Changing a nanobody against a putative plasmid maintenance killer protein

The starting design is a 124-residue nanobody that meets its target with all three CDRs and part of the framework. The target is the putative plasmid maintenance system killer protein of Advenella mimigardefordensis. Every structure and outcome here comes from computation, and none from a binding measurement. Residues are numbered sequentially along each chain, with no antibody numbering scheme.

Target sequence: MIKSFIHKGLKKFFETGSTAGISAVHAKKLSRMLAVLDELSDIAELNGLWNCHQLIGDRFAQWSLTVSGNWRITFEFENSNVFLVNYEDYH

Starting design: EVQLVESGGGLVQPGGSLRLSCAASGRLFNIRTKGWYRQAPGKGRELVAGIAAFSGQLGYADSVKGRFTISRDNAKNTLYLQMNSLRPEDTAVYYCAFKGIIEIGDYYERYTYWGQGTLVTVSS

Modelled complex:
Amino acid sequence: MIKSFIHKGLKKFFETGSTAGISAVHAKKLSRMLAVLDELSDIAELNGLWNCHQLIGDRFAQWSLTVSGNWRITFEFENSNVFLVNYEDYH
Amino acid sequence: EVQLVESGGGLVQPGGSLRLSCAASGRLFNIRTKGWYRQAPGKGRELVAGIAAFSGQLGYADSVKGRFTISRDNAKNTLYLQMNSLRPEDTAVYYCAFKGIIEIGDYYERYTYWGQGTLVTVSS
């Protein structure tokens, strides 16, 4: 289950469907990605999806999914829960 | 006041070993990761080794895998780096860092505490 967000607009989108704080062209994909994250029980379930990989260096212990172009969903995963979900431009 | 104090740096010959320690004082909340970073002259700061505070998941730079081991003592609030088979390219200032989160309204922000650094010089 998703337990926390960093990104305000993404949290509002997840809770209400409002696209005011996200890119409208990403809305359909973000909705699907968030639904999968909310039902996630094992990180291995994301293998092969959205270029899921663990970040390295300064961001070790964080995971990344590709939304489009440079845009990513990042999060931490622990005990079948998803934390600190962010929606960021990866540069 | 929260402080991180590194120790254990020094001059060592290639192939030698050093053990770094990072003692944390003050009250730290919501720490997500702890780690060792290094900065060589003319280079940026890079992660050397890290440990996730809850899961214990480890992260190592490729250049140090098999030679360096991160560990912790939660009772002493201390982070360690065992450095074996040291090479001249390991010469750098080594920094301890504790990364956490703070709740701001309905959202979270990340923060980092840094130590002042300890110099490691690997030279014959």
């Amino acid at each position: 289950m998703i337990k926390s967000f960093i990104h305000k607009g993404l949290k509002k989108f997840f809770e209400t469907g409002s696209t005011a704080g996200i890119s409208a062209v990403h809305a359909k994909k973000l909705s699907r990605m968030l639904a999968v994250l909310d039902e996630l029980s094992d990180i291995a379930e994301l293998n092969g999806l959205w270029n899921c990989h663990q970040l390295i260096g300064d961001r070790f212990a964080q995971w990344s999914l590709t939304v489009s172009g440079n845009w990513r969903i990042t999060f931490e995963f622990e005990n079948s829960n998803v934390f600190l979900v962010n929606y960021e431009d990866y540069h | 006041e929260v402080q991180l104090v590194e120790s254990g740096g020094g001059l060592v010959q290639p192939g030698g070993s050093l053990r770094l320690s990072c003692a944390a004082s003050g009250r730290l909340f919501n720490i997500r990761t702890k780690g060792w970073y290094r900065q060589a002259p003319g280079k940026g700061r890079e992660l050397v080794a890290g440990i996730a505070a809850f899961s214990g998941q480890l992260g190592y730079a490729d250049s140090v895998k098999g030679r360096f081991t991160i560990s912790r003592d939660n009772a002493k609030n201390t982070l360690y780096l065992q450095m074996n088979s040291l090479r001249p390219e390991d010469t750098a200032v080594y920094y301890c860092a504790f990364k956490g989160i703070i709740e701001i309204g309905d959202y979270y922000e990340r923060y980092t505490y840094w130590g002042q650094g300890t110099l490691v010089t690997v030279s014959s």

The binder's CDR3 lies along the target's N-terminal segment, from Ser4 to Lys11, and also reaches target Leu84. Two binder arginines, Arg32 and Arg110, face an acidic strand carrying target Glu76 and Glu78. On another side, binder Thr33, Tyr37, Leu47 and Lys99 gather around the target loop that holds Asp58 and Phe60. Each step is compared with the working design, meaning the best one so far.

1. Asp106→Trp, in CDR3, is predicted to diminish binding. The aspartate rests against Lys11 on a target helix, whereas the tryptophan variant cannot be placed reliably on the target. A large indole may be hard to accommodate here, though without a dependable structure that is only a guess. Asp106 stays.

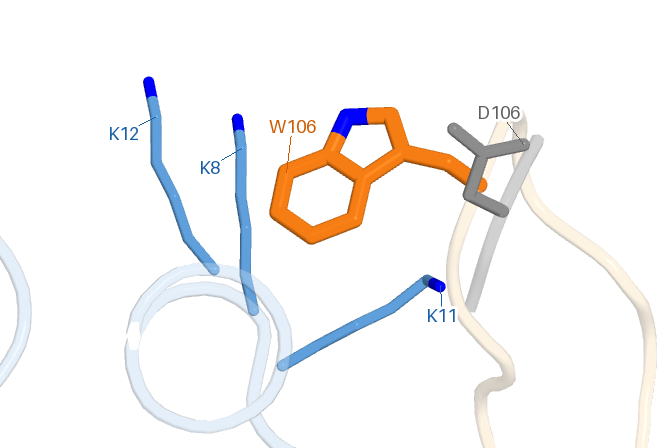
Asp106→Trp near target Lys8, Lys11 and Lys12, with the old side chain in gray, the new one in orange and target residues in blue. Here and below, any dashes link polar atoms that lie close in one sampled model; the text goes by what most predictions agree on, which may be fewer bonds.

2. With Thr33→Leu in CDR1 and Phe54→Tyr in CDR2, computed binding goes down. Beforehand, Thr33 sits against target Phe60 and Phe54 against target Glu78; afterwards, the binder's position is uncertain. Both side chains grow, so crowding is possible, but either change could be responsible. Neither is kept.

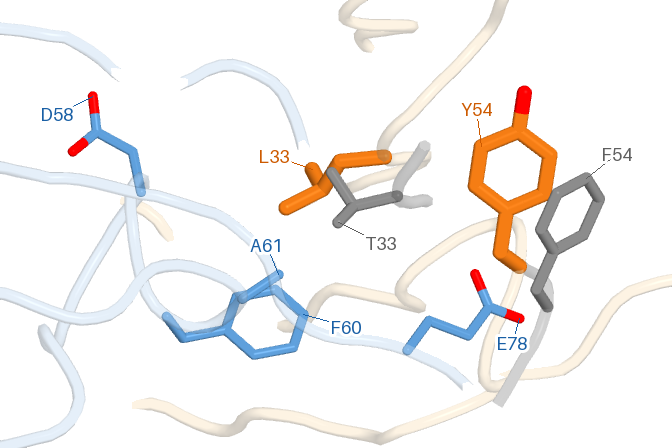
Thr33→Leu and Phe54→Tyr, with target Asp58, Phe60, Ala61 and Glu78.

3. Gly100→Thr, in CDR3, is predicted to boost binding. Neither residue makes a lasting contact with the target, so contacts do not explain the gain. Threonine allows far fewer backbone conformations than glycine and may help hold the loop in shape. Thr100 joins the working design.

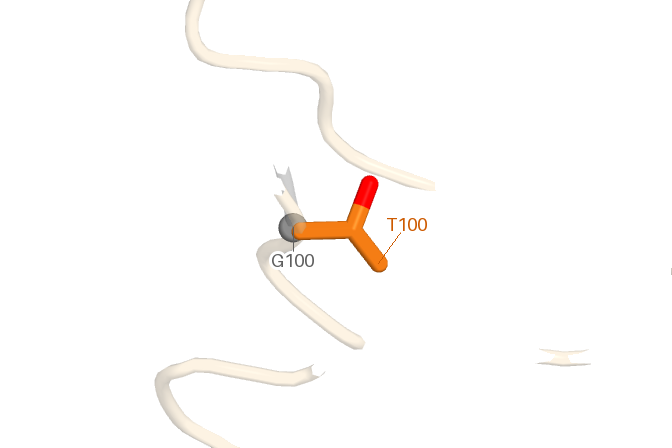
Gly100→Thr, with no target residue close enough to be drawn.

4. Tyr107→His, in CDR3, leaves computed binding about level. The tyrosine lies against target Lys8 and Lys11, while the smaller histidine ring keeps Lys8 and trades Lys11 for Ile6. Binder Arg110 loses its own contact with Ile6, so the rearrangement looks like an even exchange. The working design is unchanged.

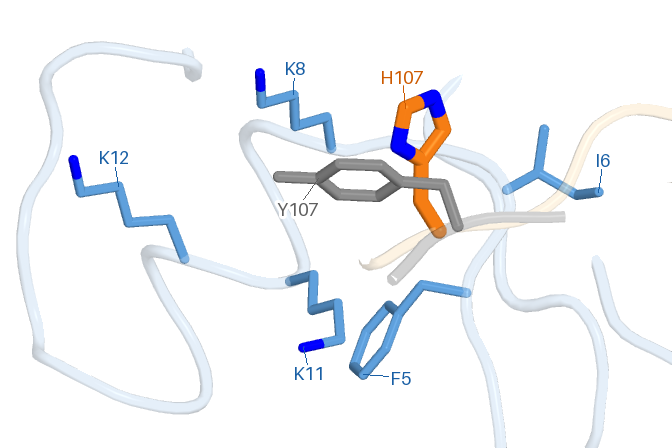
Tyr107→His, with target Phe5, Ile6, Lys8, Lys11 and Lys12.

5. Ala52→Leu in CDR2, together with Tyr107→Trp, is predicted to diminish binding. Leucine makes firm contact with target Phe60 and Ala61, which alanine only grazes, while tryptophan keeps target Lys8 but loses Lys11. The added contact therefore brings no net benefit, although the cost cannot be assigned to either change. Both are dropped.

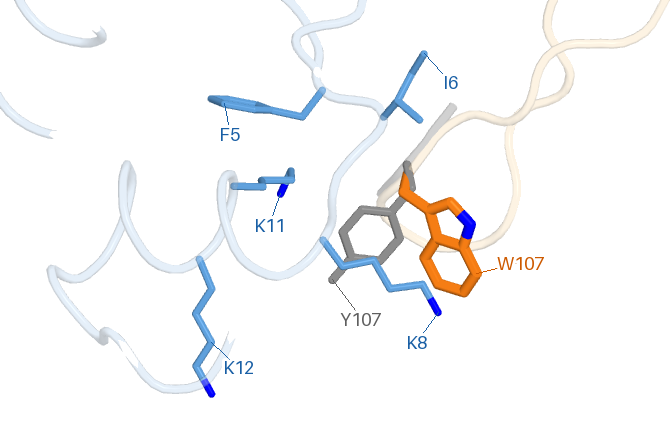
Tyr107→Trp, with target Phe5, Ile6, Lys8, Lys11 and Lys12.

6. Arg32→Leu, in CDR1, sends computed binding sharply down. The arginine forms salt bridges with target Glu76 and Glu78 and also lies against target Leu84. With leucine, no dependable binding arrangement emerges. Leucine offers hydrophobic surface but lacks the charge and reach, which suggests that pairing with the acidic strand helps anchor the binder. Arg32 stays.

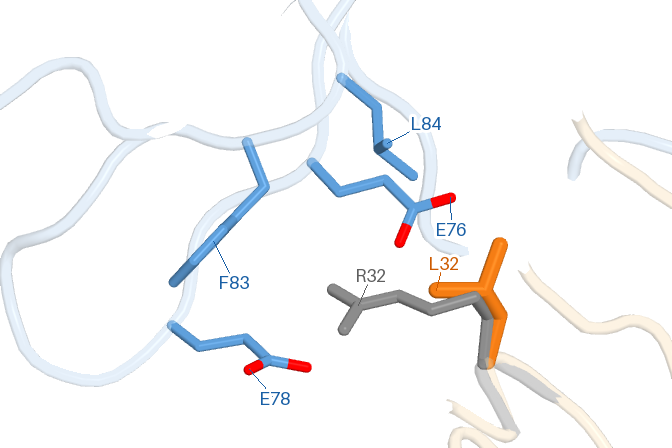
Arg32→Leu, with the variant laid onto the earlier design's pose near target Glu76, Glu78, Phe83 and Leu84.

7. After Tyr107→Gln and Tyr108→Val, both in CDR3, computed binding goes down. Glutamine only brushes target Lys8, where tyrosine covers Lys8 and Lys11. Tyr108 sits against target Ser4 and Leu84 and makes a backbone-to-backbone hydrogen bond with Phe5; valine loses that bond and makes only glancing contacts. Removing both rings seems to loosen this stretch of the loop, despite a new hydrogen bond from binder Lys99 to the backbone of target Asp58. The pair is discarded.

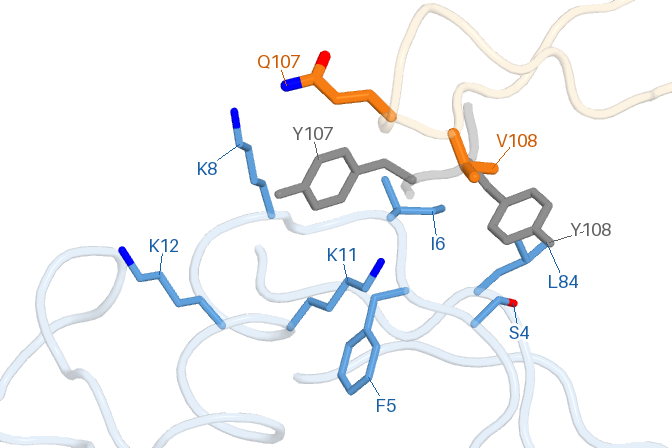
Tyr108→Val and Tyr107→Gln, with target Ser4, Phe5, Ile6, Lys8, Lys11, Lys12 and Leu84.

8. Tyr107→His combined with Arg110→Tyr, in CDR3, is predicted to boost binding. His107 again touches target Ile6 and Lys8. Tyr110 gives up the arginine's salt bridge with target Glu76, but hydrogen-bonds to Glu76 and Gln62 and lies against Ile6, Gln62 and Leu84. A ring tipped with a hydroxyl suits this mix of hydrophobic and polar neighbors. Binder Tyr37 and Lys99 also add contacts with target Asp58. Since His107 alone was neutral in step 4, Tyr110 probably supplies the gain, perhaps with the histidine's help. Both enter the working design.

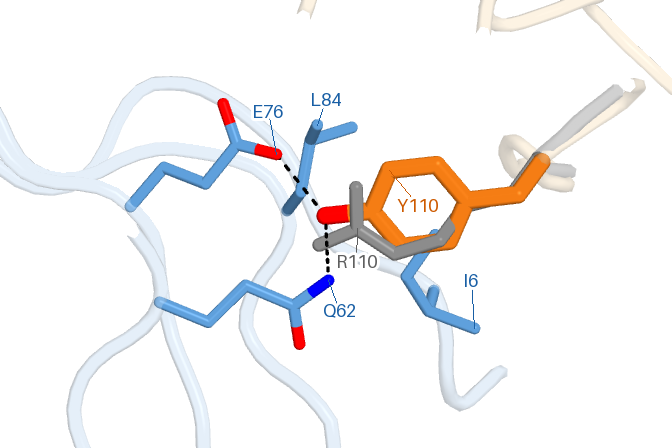
Arg110→Tyr, with target Ile6, Gln62, Glu76 and Leu84.

9. His107→Phe with Tyr110→Asn is predicted to diminish binding greatly. The outgoing residues cover target Ile6, Lys8 and Leu84 and hydrogen-bond to Gln62 and Glu76, and their replacements leave the binder without a well-defined position. Asparagine is probably too short to span the tyrosine's site, but phenylalanine may share the blame. His107 and Tyr110 remain.

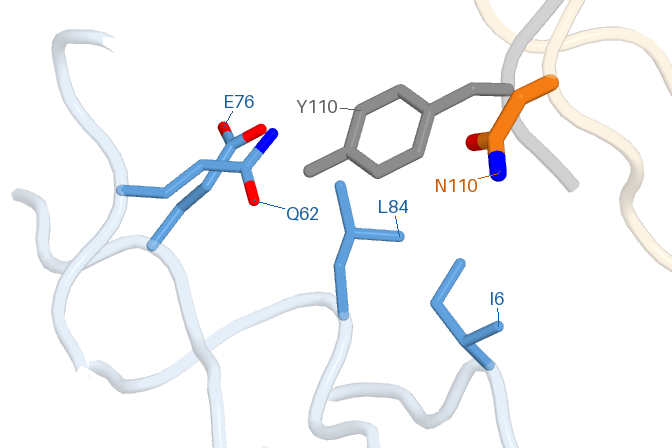
Tyr110→Asn, with the variant laid onto the earlier design's pose near target Ile6, Gln62, Glu76 and Leu84.

10. Asp106→Val makes little difference to computed binding. The aspartate now only skims target Lys8 and Lys11, and valine settles against Lys8. The negative charge thus seems dispensable despite the nearby lysines, which fits size being the trouble in step 1. The working design keeps Asp106.

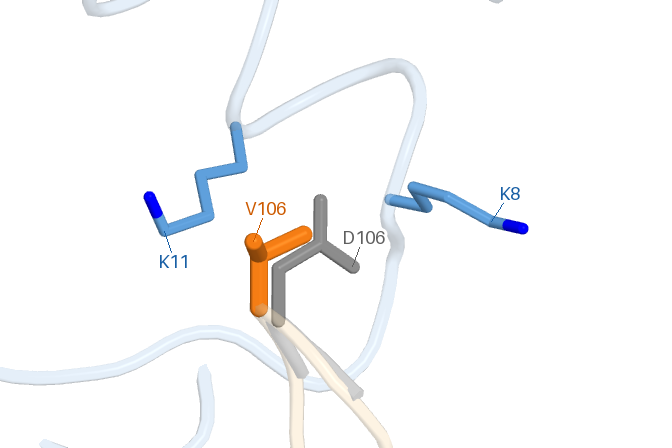
Asp106→Val, with target Lys8 and Lys11.

11. With Ile31→Val in CDR1 and Phe54→Arg in CDR2, computed binding goes up. Position 31 has no consistent target contact either way. Phe54 lies against target Glu78 and Asn79, while arginine keeps the Glu78 contact and adds a salt bridge to it. Binder Arg32 loses its own bridge to Glu78, so the glutamate effectively changes partners. A positive side chain plausibly suits this acidic spot better than a phenyl ring, but an indirect effect of Val31 cannot be excluded. Both are carried forward.

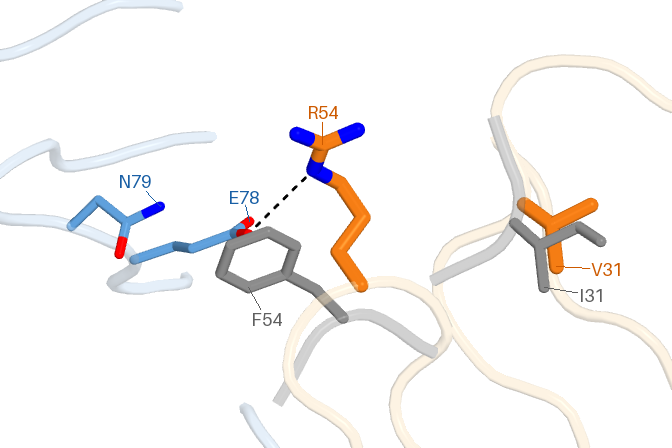
Phe54→Arg and Ile31→Val, with target Glu78 and Asn79.

12. Ile51→Met in CDR2, paired with Tyr108→Val, sends computed binding steeply down. Either residue at 51 only grazes target Phe60. This time Val108 retains the backbone bond to target Phe5 and contacts Ser4, Ile6 and Leu84, while binder Arg32 and Tyr110 pick up polar links to target Glu78 and Gln62, respectively. The contacts do not account for the drop. Val108 also appears in step 7, which makes it a suspect, though it is never tested alone. Neither change is kept.

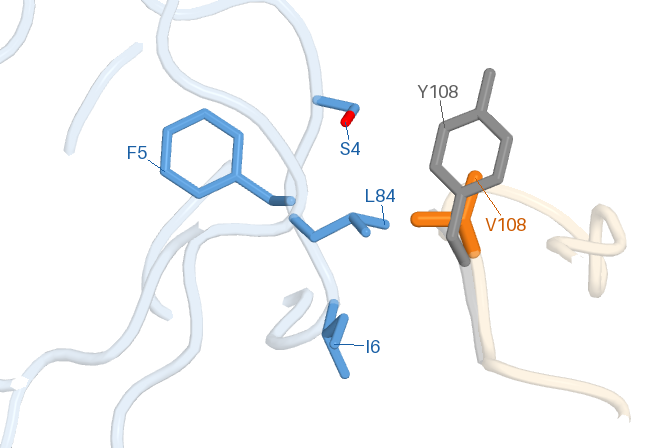
Tyr108→Val, with target Ser4, Phe5, Ile6 and Leu84.

13. Ile101→Thr, in CDR3, is predicted to boost binding. Both side chains rest against target Leu84, and with threonine, binder Tyr110 recovers its hydrogen bond to target Gln62. The smaller residue, still branched at its beta carbon, may preserve the contact while letting its neighbors settle more favorably. Thr101 goes into the working design.

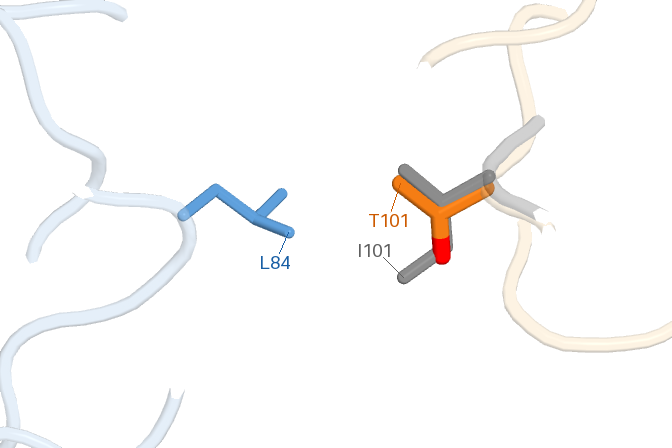
Ile101→Thr, with target Leu84.

14. Computed binding holds roughly steady with Tyr111→Glu, in CDR3. Neither side chain engages the target consistently, which probably explains why swapping a ring for a negative charge matters so little. Tyr111 stays.

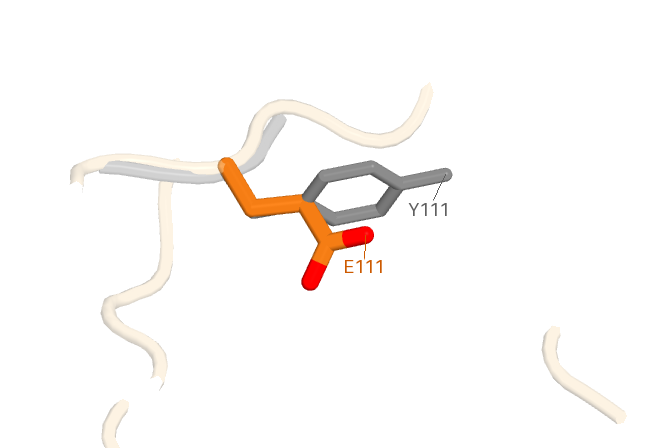
Tyr111→Glu, with no target residue close enough to be drawn.

15. Gln57→Leu, in CDR2, is predicted to leave binding much the same. The glutamine's hydrogen bond to target Gln54 gives way to light contacts with Gln54, Phe60 and Ala61. That bond apparently contributes little, or the new contacts make up for it. Gln57 is retained.

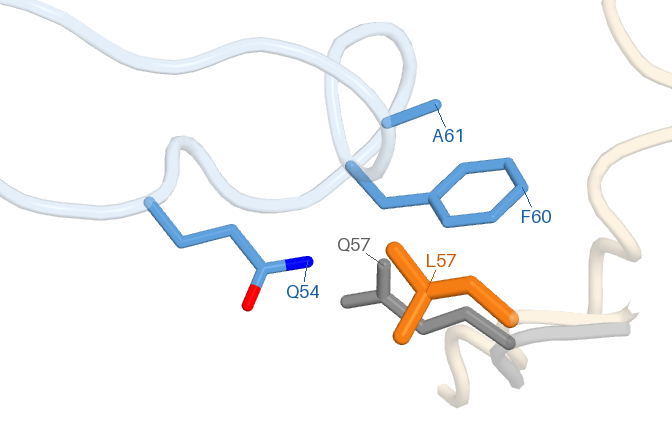
Gln57→Leu, with target Gln54, Phe60 and Ala61.

16. Gly50→Ala and Ile51→Leu, in CDR2, are together predicted to diminish binding severely. Alanine presses on target Phe60, which glycine hardly reaches, while position 51 remains marginal. Binder Gln57 and Tyr110 gain some contact, but Leu47 loses Phe60, Tyr37 no longer lies snugly against target Asp58, and Lys99 loses its salt bridge to Asp58. The added methyl may push the target loop out of its seat, although Leu51 could contribute. Both are dropped.

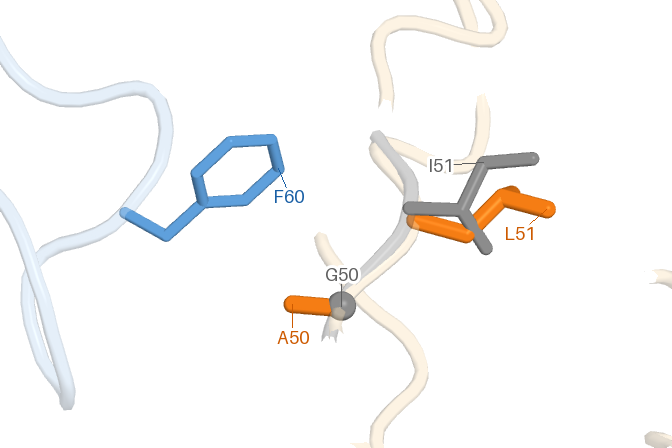
Gly50→Ala and Ile51→Leu, with target Phe60.

17. With Thr33→Asp and Tyr108→Phe, computed binding goes far down. Asp33 still touches target Phe60, and Phe108 keeps the tyrosine's contacts with target Ser4, Phe5 and Leu84. The visible loss is the hydrogen bond from binder Tyr37 to target Asp58. A carboxylate beside a phenyl ring and near an acidic loop is plausibly unfavorable, but the missing hydroxyl at 108 may matter too. The working design stays as it is.

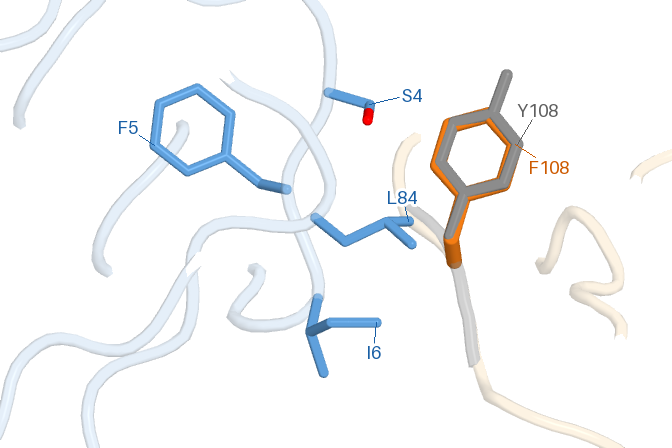
Tyr108→Phe, with target Ser4, Phe5, Ile6 and Leu84.

18. Ile51→Phe with Arg54→Asn leaves computed binding essentially unchanged. Phe51 only brushes target Phe60, as isoleucine does, and Asn54 stays against target Glu78 without a salt bridge. Unless the changes offset each other, position 51 tolerates bulk and the bridge is not essential, so step 11 may owe less to charge than it appears. Neither is adopted.

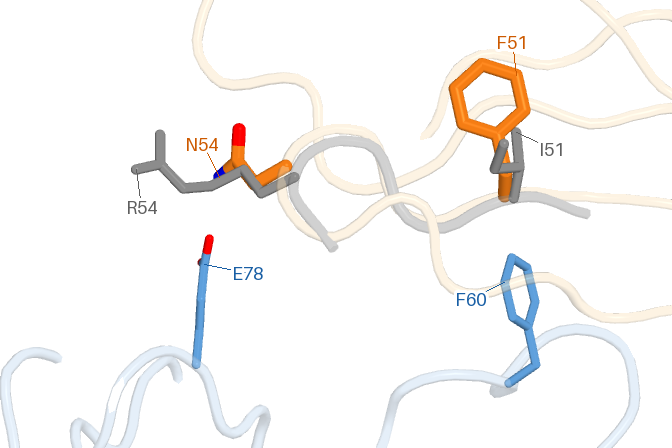
Arg54→Asn and Ile51→Phe, with target Phe60 and Glu78.

The best design overall is the one from step 13, which is predicted to bind far better than the start and has a confidently modelled interface. It carries Ile31→Val, Phe54→Arg, Gly100→Thr, Ile101→Thr, Tyr107→His and Arg110→Tyr.

Final design: EVQLVESGGGLVQPGGSLRLSCAASGRLFNVRTKGWYRQAPGKGRELVAGIAARSGQLGYADSVKGRFTISRDNAKNTLYLQMNSLRPEDTAVYYCAFKTTIEIGDHYEYYTYWGQGTLVTVSS

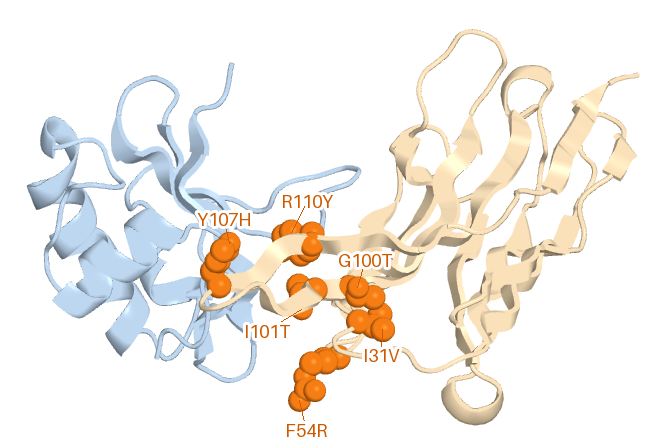
The whole final complex, with the target in pale blue, the binder in pale orange and the side chains that differ from the start as orange spheres.

At the target's acidic strand, the predictions favor a long, positive side chain at binder position 32, paired with Glu76. Opposite Glu78, they favor a polar residue at 54, with arginine carried forward and asparagine apparently acceptable. Along CDR3, they favor threonine at 100 and 101, a tyrosine at 110 that covers target Ile6 and Leu84 while hydrogen-bonding to Gln62 and Glu76, and histidine at 107 alongside it. Tyr108 is best retained, with its backbone bond to target Phe5.

Around target Asp58 and Phe60, the predictions favor keeping binder Tyr37 and Lys99 as polar partners, Leu47 as a hydrophobic one, and small, uncharged residues at 33, 50 and 52, though the evidence on those small residues comes from paired changes. Positions 57 and 111 look permissive, and 106 accepts valine. The things to avoid are removing the charge at 32, putting tryptophan at 106, stripping the rings from 107, 108 and 110, and adding bulk or negative charge against Phe60.